Side-chain substitutions in a minibinder for a sulfur carrier protein

The starting design is a helical minibinder of 86 residues, modelled with its second and third helices against the molybdopterin synthase sulfur carrier subunit from Cyanobacteriota.

Target sequence: MPQDRITVTIALFAIYRDAFGVERLEREFPPQTPVKAVLEQLIAERPELAPWRELTDLGIGDGFVPPDTHLRDGDEVVLIPPVSGGSPQPQ

Starting design: ISREEAERLTPKERRLLLRAIKRDIKMYAKILRMYIKKIREGENVEKYIQRARNVILNIIYFIRQAIVLTPDNPEELVRLIREAFA

Backbone model:
């Protein structure tokens, strides 16, 4: 049977790390899920993150990718919000 | 963290903070490399320069915290920096 779900690691940083309280999450998605769906799932879990949706750059591994890029099993997704130039004091 | 607050930390607390700082610098360094790649590609350069600038300021902030936490141990500081940017 082909795999029905893929597992990705989500690297959390700045406002995302603060919101979830951890630096990494694992999540499962159907095959062919676009990377933007990762951000949408996290916003659905924490709606206060919605203002950052359009400002967040999406990466897989060491590169930024278009939002419609399909996830693969084992991918590391990086959600990169704009960061303040001031004191970065995560809560 | 102030120098006075740093002086009140237990060795375990200090070690945990330094580990967290190293992880933060490591992530910021990775992100900086990603923005530099976008800048070199030439699209939307003004946005990515501003993003990179803010990432650099965060790296500087965390290095300053590491300096405060290693007042008599320059070898530990150098090792932290080398590992964070590795």

On helix 2, the binder's Met27, Tyr28, Ile31, Met34 and Tyr35 cover a hydrophobic patch formed by target Phe13, Phe64 and Ile80, with salt bridges around the edge. Helix 3 presents Lys47 and Arg51 to target Asp57, then follows the target's tail from Pro82 to Pro88.

All structures and effects described here come from computational prediction, not measurement. Each round modifies the baseline, the best design so far, and its substitutions are kept only where stated.

1. Bearing Ile1Met and Lys30Arg, the binder is predicted to bind more strongly, and this variant becomes the baseline. Position 1 has no lasting target contact. On helix 2, Arg30 keeps the lysine's salt bridges to target Asp62 and Glu76 and its hydrogen bond to the target's Gly61 backbone, while binder Tyr61 gains contact with target Ser87. Arginine's broader charged group may span its partners better, though neither substitution is tested alone.

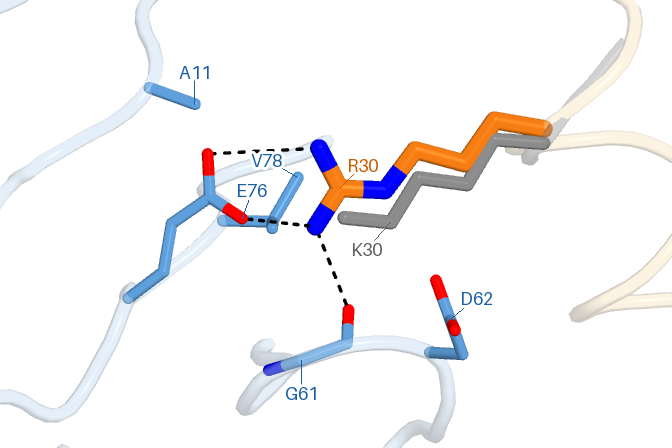
Lys30Arg near target Gly61, Asp62 and Glu76, with the old side chain gray, the new one orange and target residues blue. Each close-up shows one of several predicted models, with close polar atoms joined by dashes; the description keeps to bonds found in a majority of the models.

2. The Arg23Lys and Tyr61Trp variant's predicted affinity seems about the same as the baseline's. Lys23 only grazes target Glu23, where arginine formed a salt bridge. Trp61 rests on target Pro88 but lacks tyrosine's hydrogen bond to that backbone and its contact with target Ser87. These interactions may be dispensable, or the larger ring may compensate.

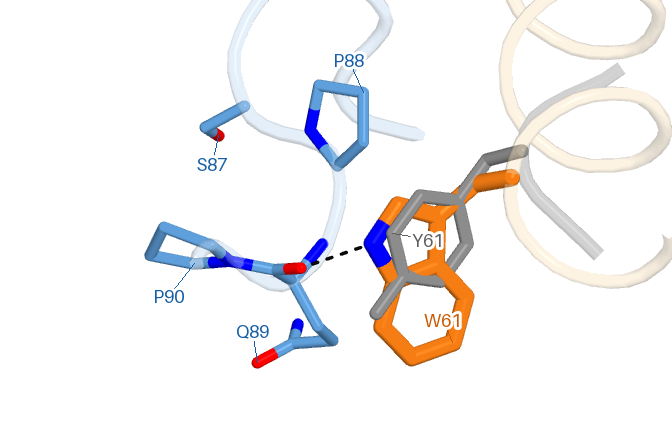
Tyr61Trp beside target Ser87 and Pro88.

3. The Glu5Phe and Arg23Lys variant is expected to bind less avidly than the baseline. Lys23 retains the salt bridge to target Glu23 here, and position 5, on helix 1, has no stable target contact in either form. The contacts do not explain the decline.

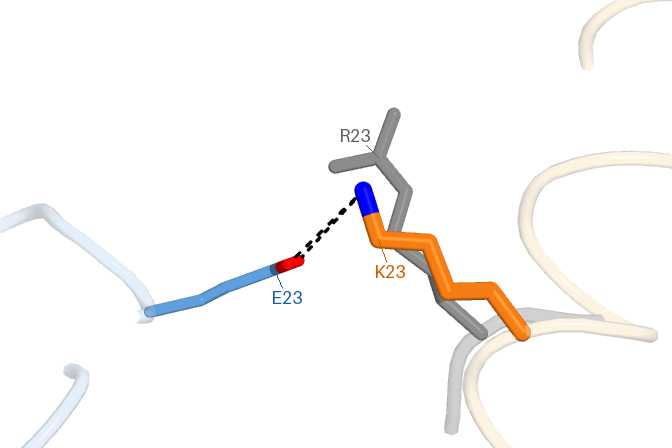
Arg23Lys beside target Glu23.

4. With Arg51Glu and Phe62Leu, the binder is predicted to bind far less strongly. Arg51 pairs with target Asp57, hydrogen-bonds to the target's Leu55 backbone and lies against its Pro82. Glutamate does none of this and is probably repelled by the aspartate, which also loses its hydrogen bond from binder Tyr35. Further along helix 3, Leu62 gives up phenylalanine's contact with target Pro88.

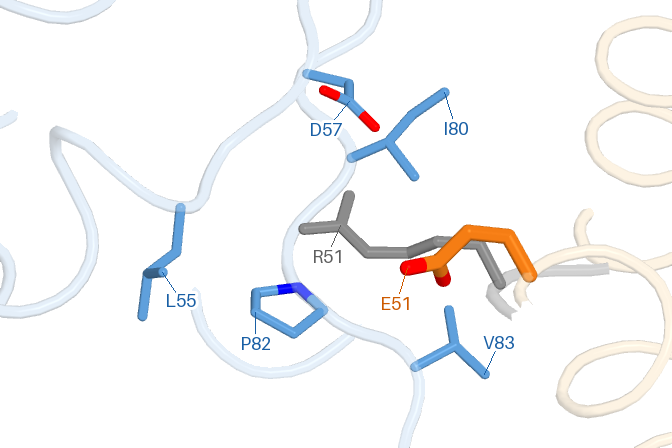
Arg51Glu near target Leu55, Asp57 and Pro82.

5. The Arg30Tyr and Asn58Tyr variant's computed affinity is far below the baseline's. No reliable binding arrangement emerges, so only the old contacts offer clues. Tyrosine cannot replace Arg30's charge beside target Asp62 and Glu76, and a ring at position 58 may forfeit asparagine's hydrogen bond to the backbone of target Ser84.

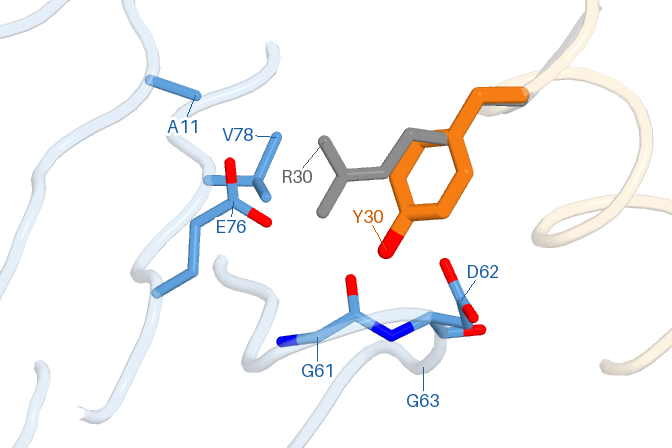
Arg30Tyr overlaid on the baseline pose, near target Asp62 and Glu76.

6. The Tyr28Leu and Lys47Glu variant is expected to bind far less avidly than the baseline, and its placement is uncertain. Leucine may cover target Phe13 and Val83 less fully than the tyrosine ring does, while Glu47 puts a negative charge where lysine paired with target Asp57.

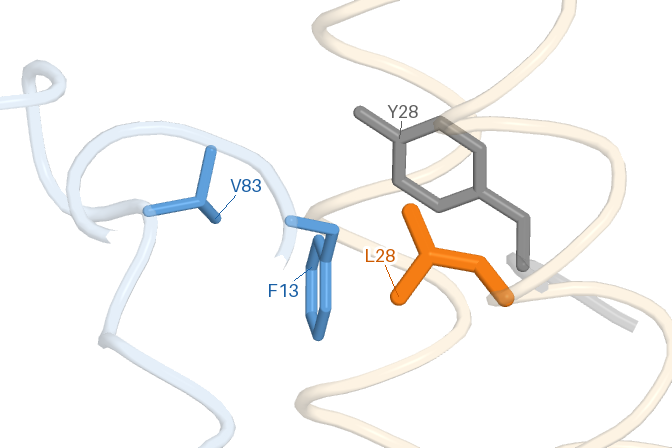
Tyr28Leu beside target Phe13 and Val83.

7. Carrying Arg23His, Tyr35Arg and Tyr61Lys, the binder is predicted to bind less strongly. Arg35 still meets target Phe64 but loses tyrosine's contacts with target Asp57 and Ile80, and Lys61 lets go of the target's tail. The binder shifts, and its Lys47 salt bridge breaks. New hydrogen bonds from His23 and Asp24 to the target backbone apparently cannot offset these losses.

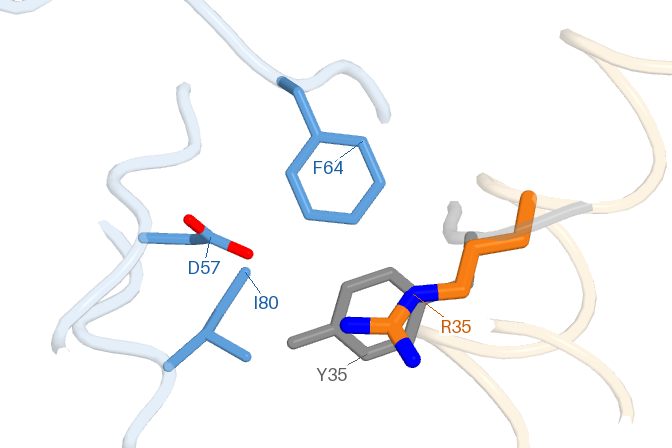
Tyr35Arg among target Asp57, Phe64 and Ile80.

8. For the Asp24Arg and Tyr61Trp variant, modelled affinity is much lower than the baseline's, with no dependable pose. Asp24 on helix 2 normally pairs with target Arg17, so arginine would bring like charges together. Since Trp61 is tolerated in round 2, this reversal is the likelier cause.

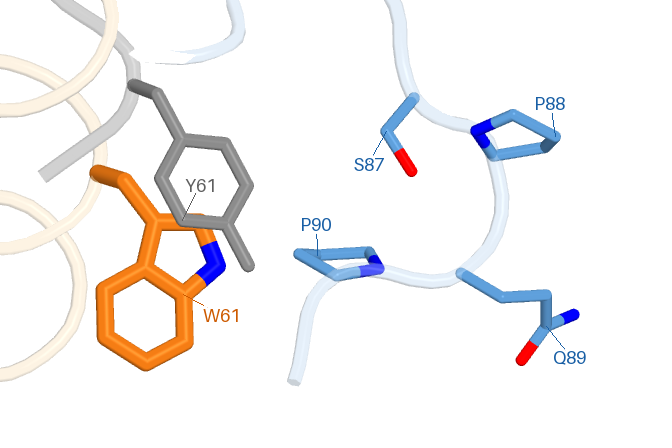
Tyr61Trp along target Ser87 to Pro90.

9. The Arg23Asn and Lys47Thr variant is expected to bind less avidly than the baseline. These shorter, neutral side chains lose the salt bridges to target Glu23 and Asp57, respectively. Binder Arg51 also slips from target Leu55 and Pro82, suggesting that Lys47 helps position its neighbor one helical turn away.

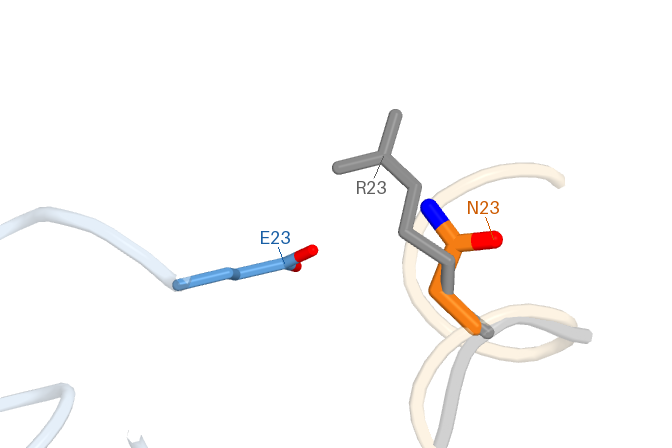
Arg23Asn beside target Glu23.

10. Bearing Ile31Gln, Met34Phe and Lys38Arg, the binder is predicted to bind far less strongly and cannot be placed with confidence. All three original residues lie against the target's hydrophobic patch. Glutamine may bury a polar group against target Phe13 and Ile80, and a rigid ring may fit less well than flexible methionine, but the individual effects remain unresolved.

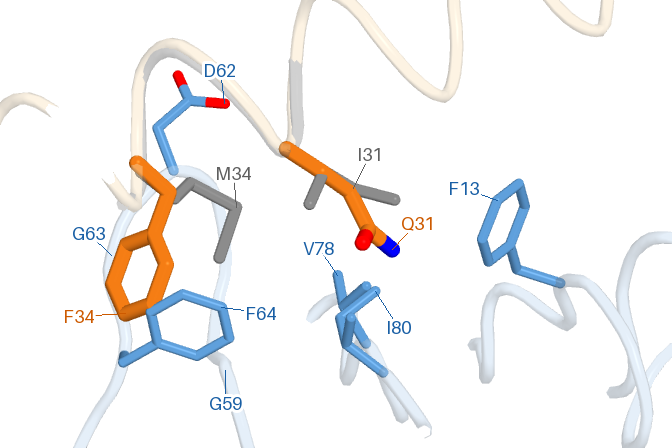
Met34Phe and Ile31Gln overlaid on the baseline pose, near target Phe13, Phe64 and Ile80.

11. The Arg30Asn, Tyr35Phe and Arg51Lys variant's computed affinity falls far below the baseline's, and its pose is unsettled. Asn30 removes the charge facing target Asp62 and Glu76. The other substitutions look conservative, yet both alter partners of target Asp57: phenylalanine lacks the bonding hydroxyl, and lysine offers fewer hydrogen-bonding options than arginine.

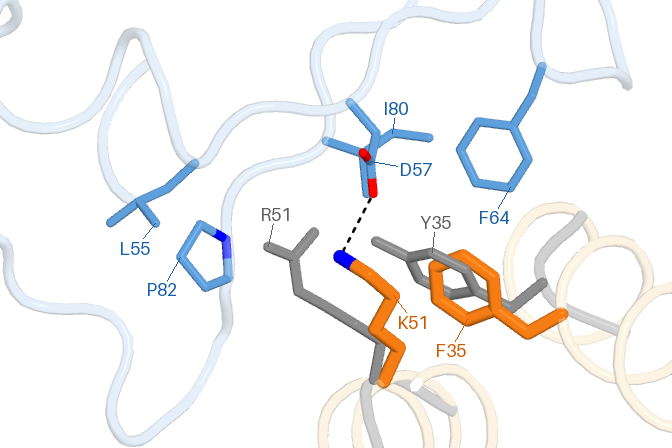
Tyr35Phe and Arg51Lys around target Asp57 and Ile80.

12. The Lys37Arg and Lys47Glu variant is expected to bind much less avidly than the baseline. Arg37 gains a hydrogen bond to the backbone of target Asp62, but Glu47 loses the bridge to target Asp57, and binder Arg51 loosens as in round 9. Together with round 6, this suggests that an acid is poorly suited to position 47.

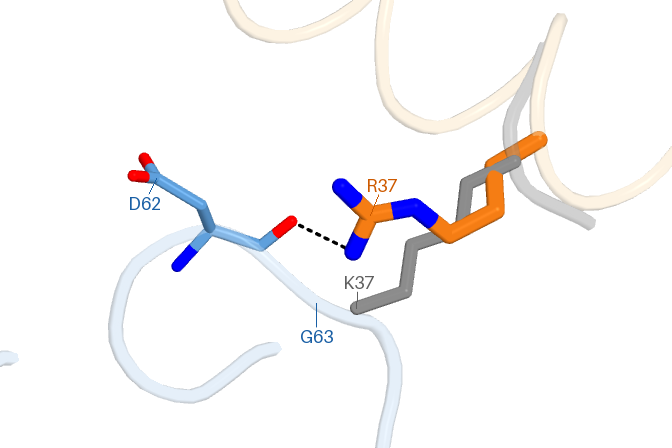
Lys37Arg beside target Asp62 and Gly63.

13. With Met34Tyr and Leu57Phe, the binder is predicted to bind far less strongly, and no trustworthy complex is obtained. Met34 lies along target Asp62, Gly63 and Phe64, while binder Leu57 meets target Gly85. Both sites press close to the target backbone and may lack room for aromatic rings.

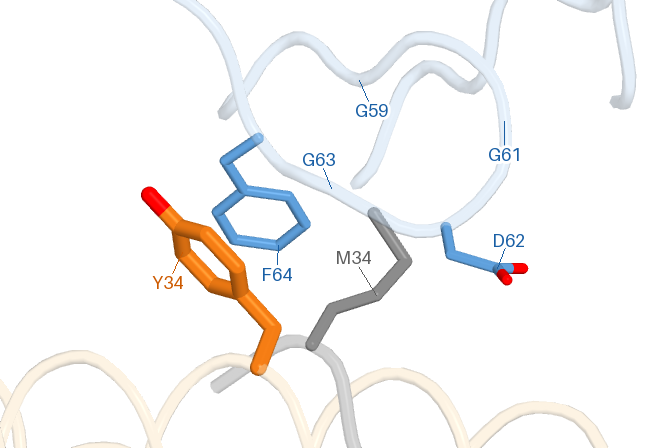
Met34Tyr near target Asp62, Gly63 and Phe64.

14. The Ser2Thr, Tyr48Glu and Tyr61Trp variant's predicted affinity is higher than the baseline's, and all three substitutions carry forward. Position 2 stays off the interface, Glu48 drops tyrosine's faint contact with target Asp57, and Trp61 retains only the packing against target Pro88. A broad ring suits a proline surface, but the same substitution accompanies no gain in round 2, and the contacts leave the improvement unexplained.

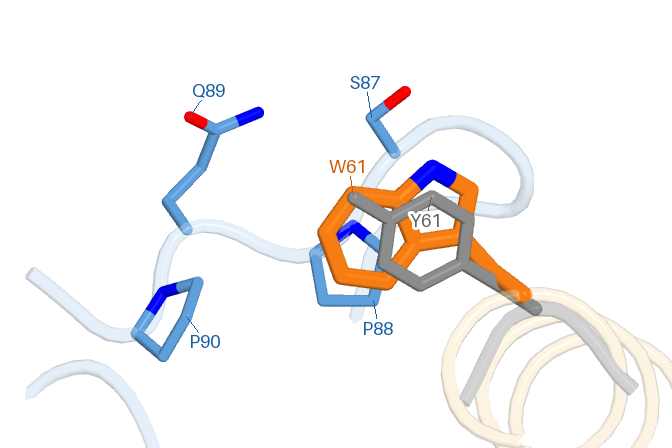
Tyr61Trp near target Pro88 and its neighbors.

15. The Arg30Leu, Lys38Glu and Leu57Ile variant is expected to bind far less avidly than the new baseline. Glu38 and Ile57 preserve contact with target Phe64 and Gly85, respectively. Leu30 touches target Asp62 but loses arginine's salt bridges and backbone hydrogen bond, making a nonpolar residue at this acidic site the leading suspect.

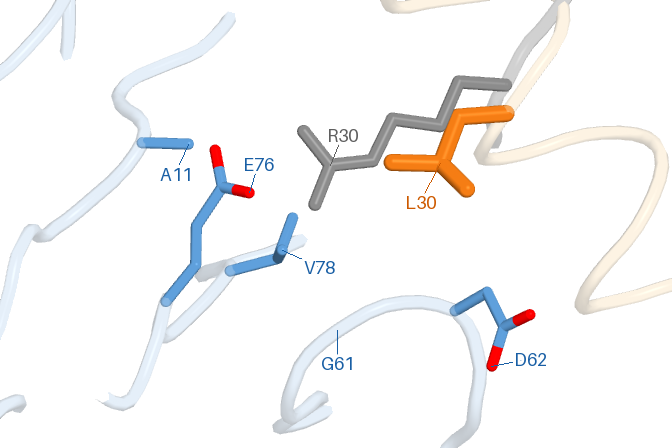
Arg30Leu near target Gly61, Asp62 and Glu76.

16. Carrying Met34Ile and Arg51Val, the binder is predicted to bind much less strongly, without a well-defined pose. Valine has neither the charge nor the reach that Arg51 uses at target Asp57 and Leu55. Branched isoleucine may also follow the surface around target Gly63 less readily than methionine.

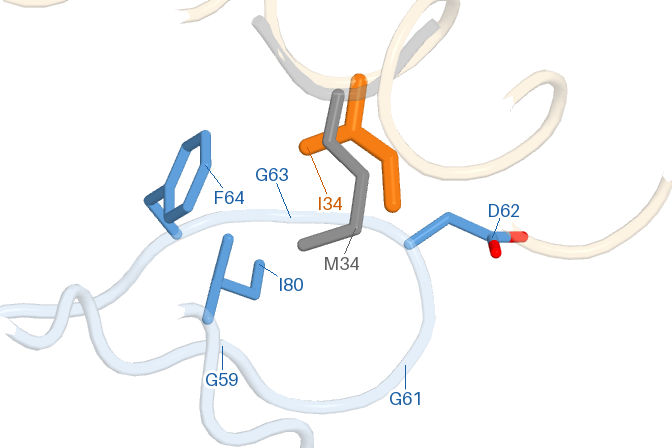
Met34Ile overlaid on the baseline pose, near target Gly63, Phe64 and Ile80.

17. The Lys47Arg and Asn58Tyr variant's modelled affinity is lower than the baseline's. Arg47 maintains the bridge to target Asp57. Tyr58 spreads over target Val83, Ser87 and Pro88 but loses the hydrogen bond to the target's Ser84 backbone, and binder Leu57 leaves target Gly85. A small polar side chain may serve this site better than extra bulk.

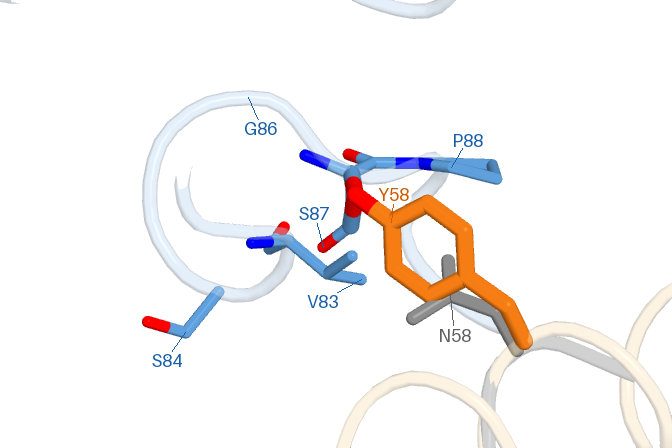
Asn58Tyr beside target Val83, Ser84, Ser87 and Pro88.

18. The Arg23Lys and Gln65Asp variant is expected to bind more avidly than the baseline, and both substitutions are kept. Lys23 holds the salt bridge to target Glu23, while Asp65 on helix 3 just brushes target Pro90, which glutamine does not steadily reach. Lys23 accompanies no gain in rounds 2 and 3, so Asp65 or the changed background may matter, but so light a contact explains little.

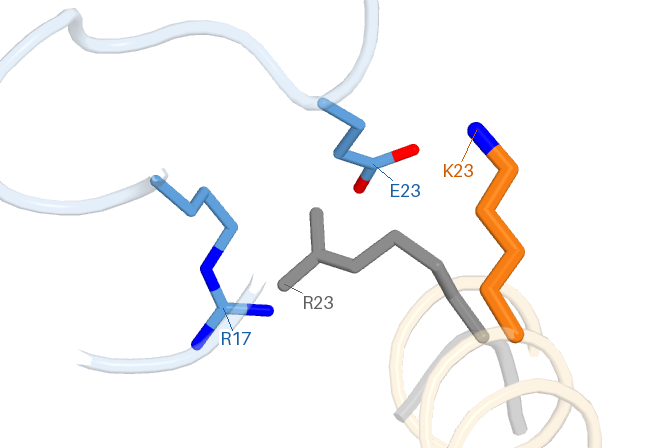
Arg23Lys near target Arg17 and Glu23.

The best design overall comes from round 18 and is predicted to bind far more strongly than the start. It combines Ile1Met, Ser2Thr, Arg23Lys, Lys30Arg, Tyr48Glu, Tyr61Trp and Gln65Asp.

Final design: MTREEAERLTPKERRLLLRAIKKDIKMYARILRMYIKKIREGENVEKEIQRARNVILNIIWFIRDAIVLTPDNPEELVRLIREAFA

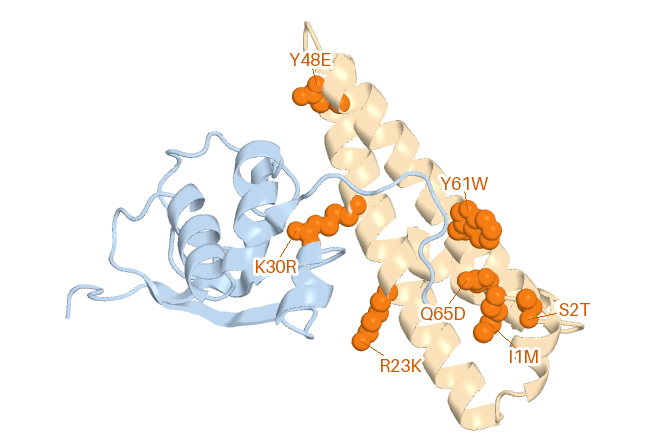
The final complex, with the target pale blue, the binder pale orange and side chains that differ from the start as orange spheres.

Against this target, the predictions favor a hydrophobic center bordered by complementary charges. Binder Met27, Tyr28, Ile31, a flexible Met34 and Tyr35 cover target Phe13, Phe64 and Ile80. Target Asp57 is best met by the binder's Tyr35 hydroxyl, Lys47 and Arg51, and target Asp62 and Glu76 by binder Arg30. An acid at binder position 24 complements target Arg17, and a base at 23 complements target Glu23. Along the target's tail, the favored binder has Asn54 and Asn58 bonding to the backbone, Leu57 against target Gly85, and aromatic rings at 61 and 62 on target Pro88.

Because the substitutions come in groups, each preference is an inference. With that caution, the predictions argue against reversing charges at binder positions 24, 47 or 51, removing the charge at 30, making the hydrophobic center more polar, or placing bulky rings at 34 or 58.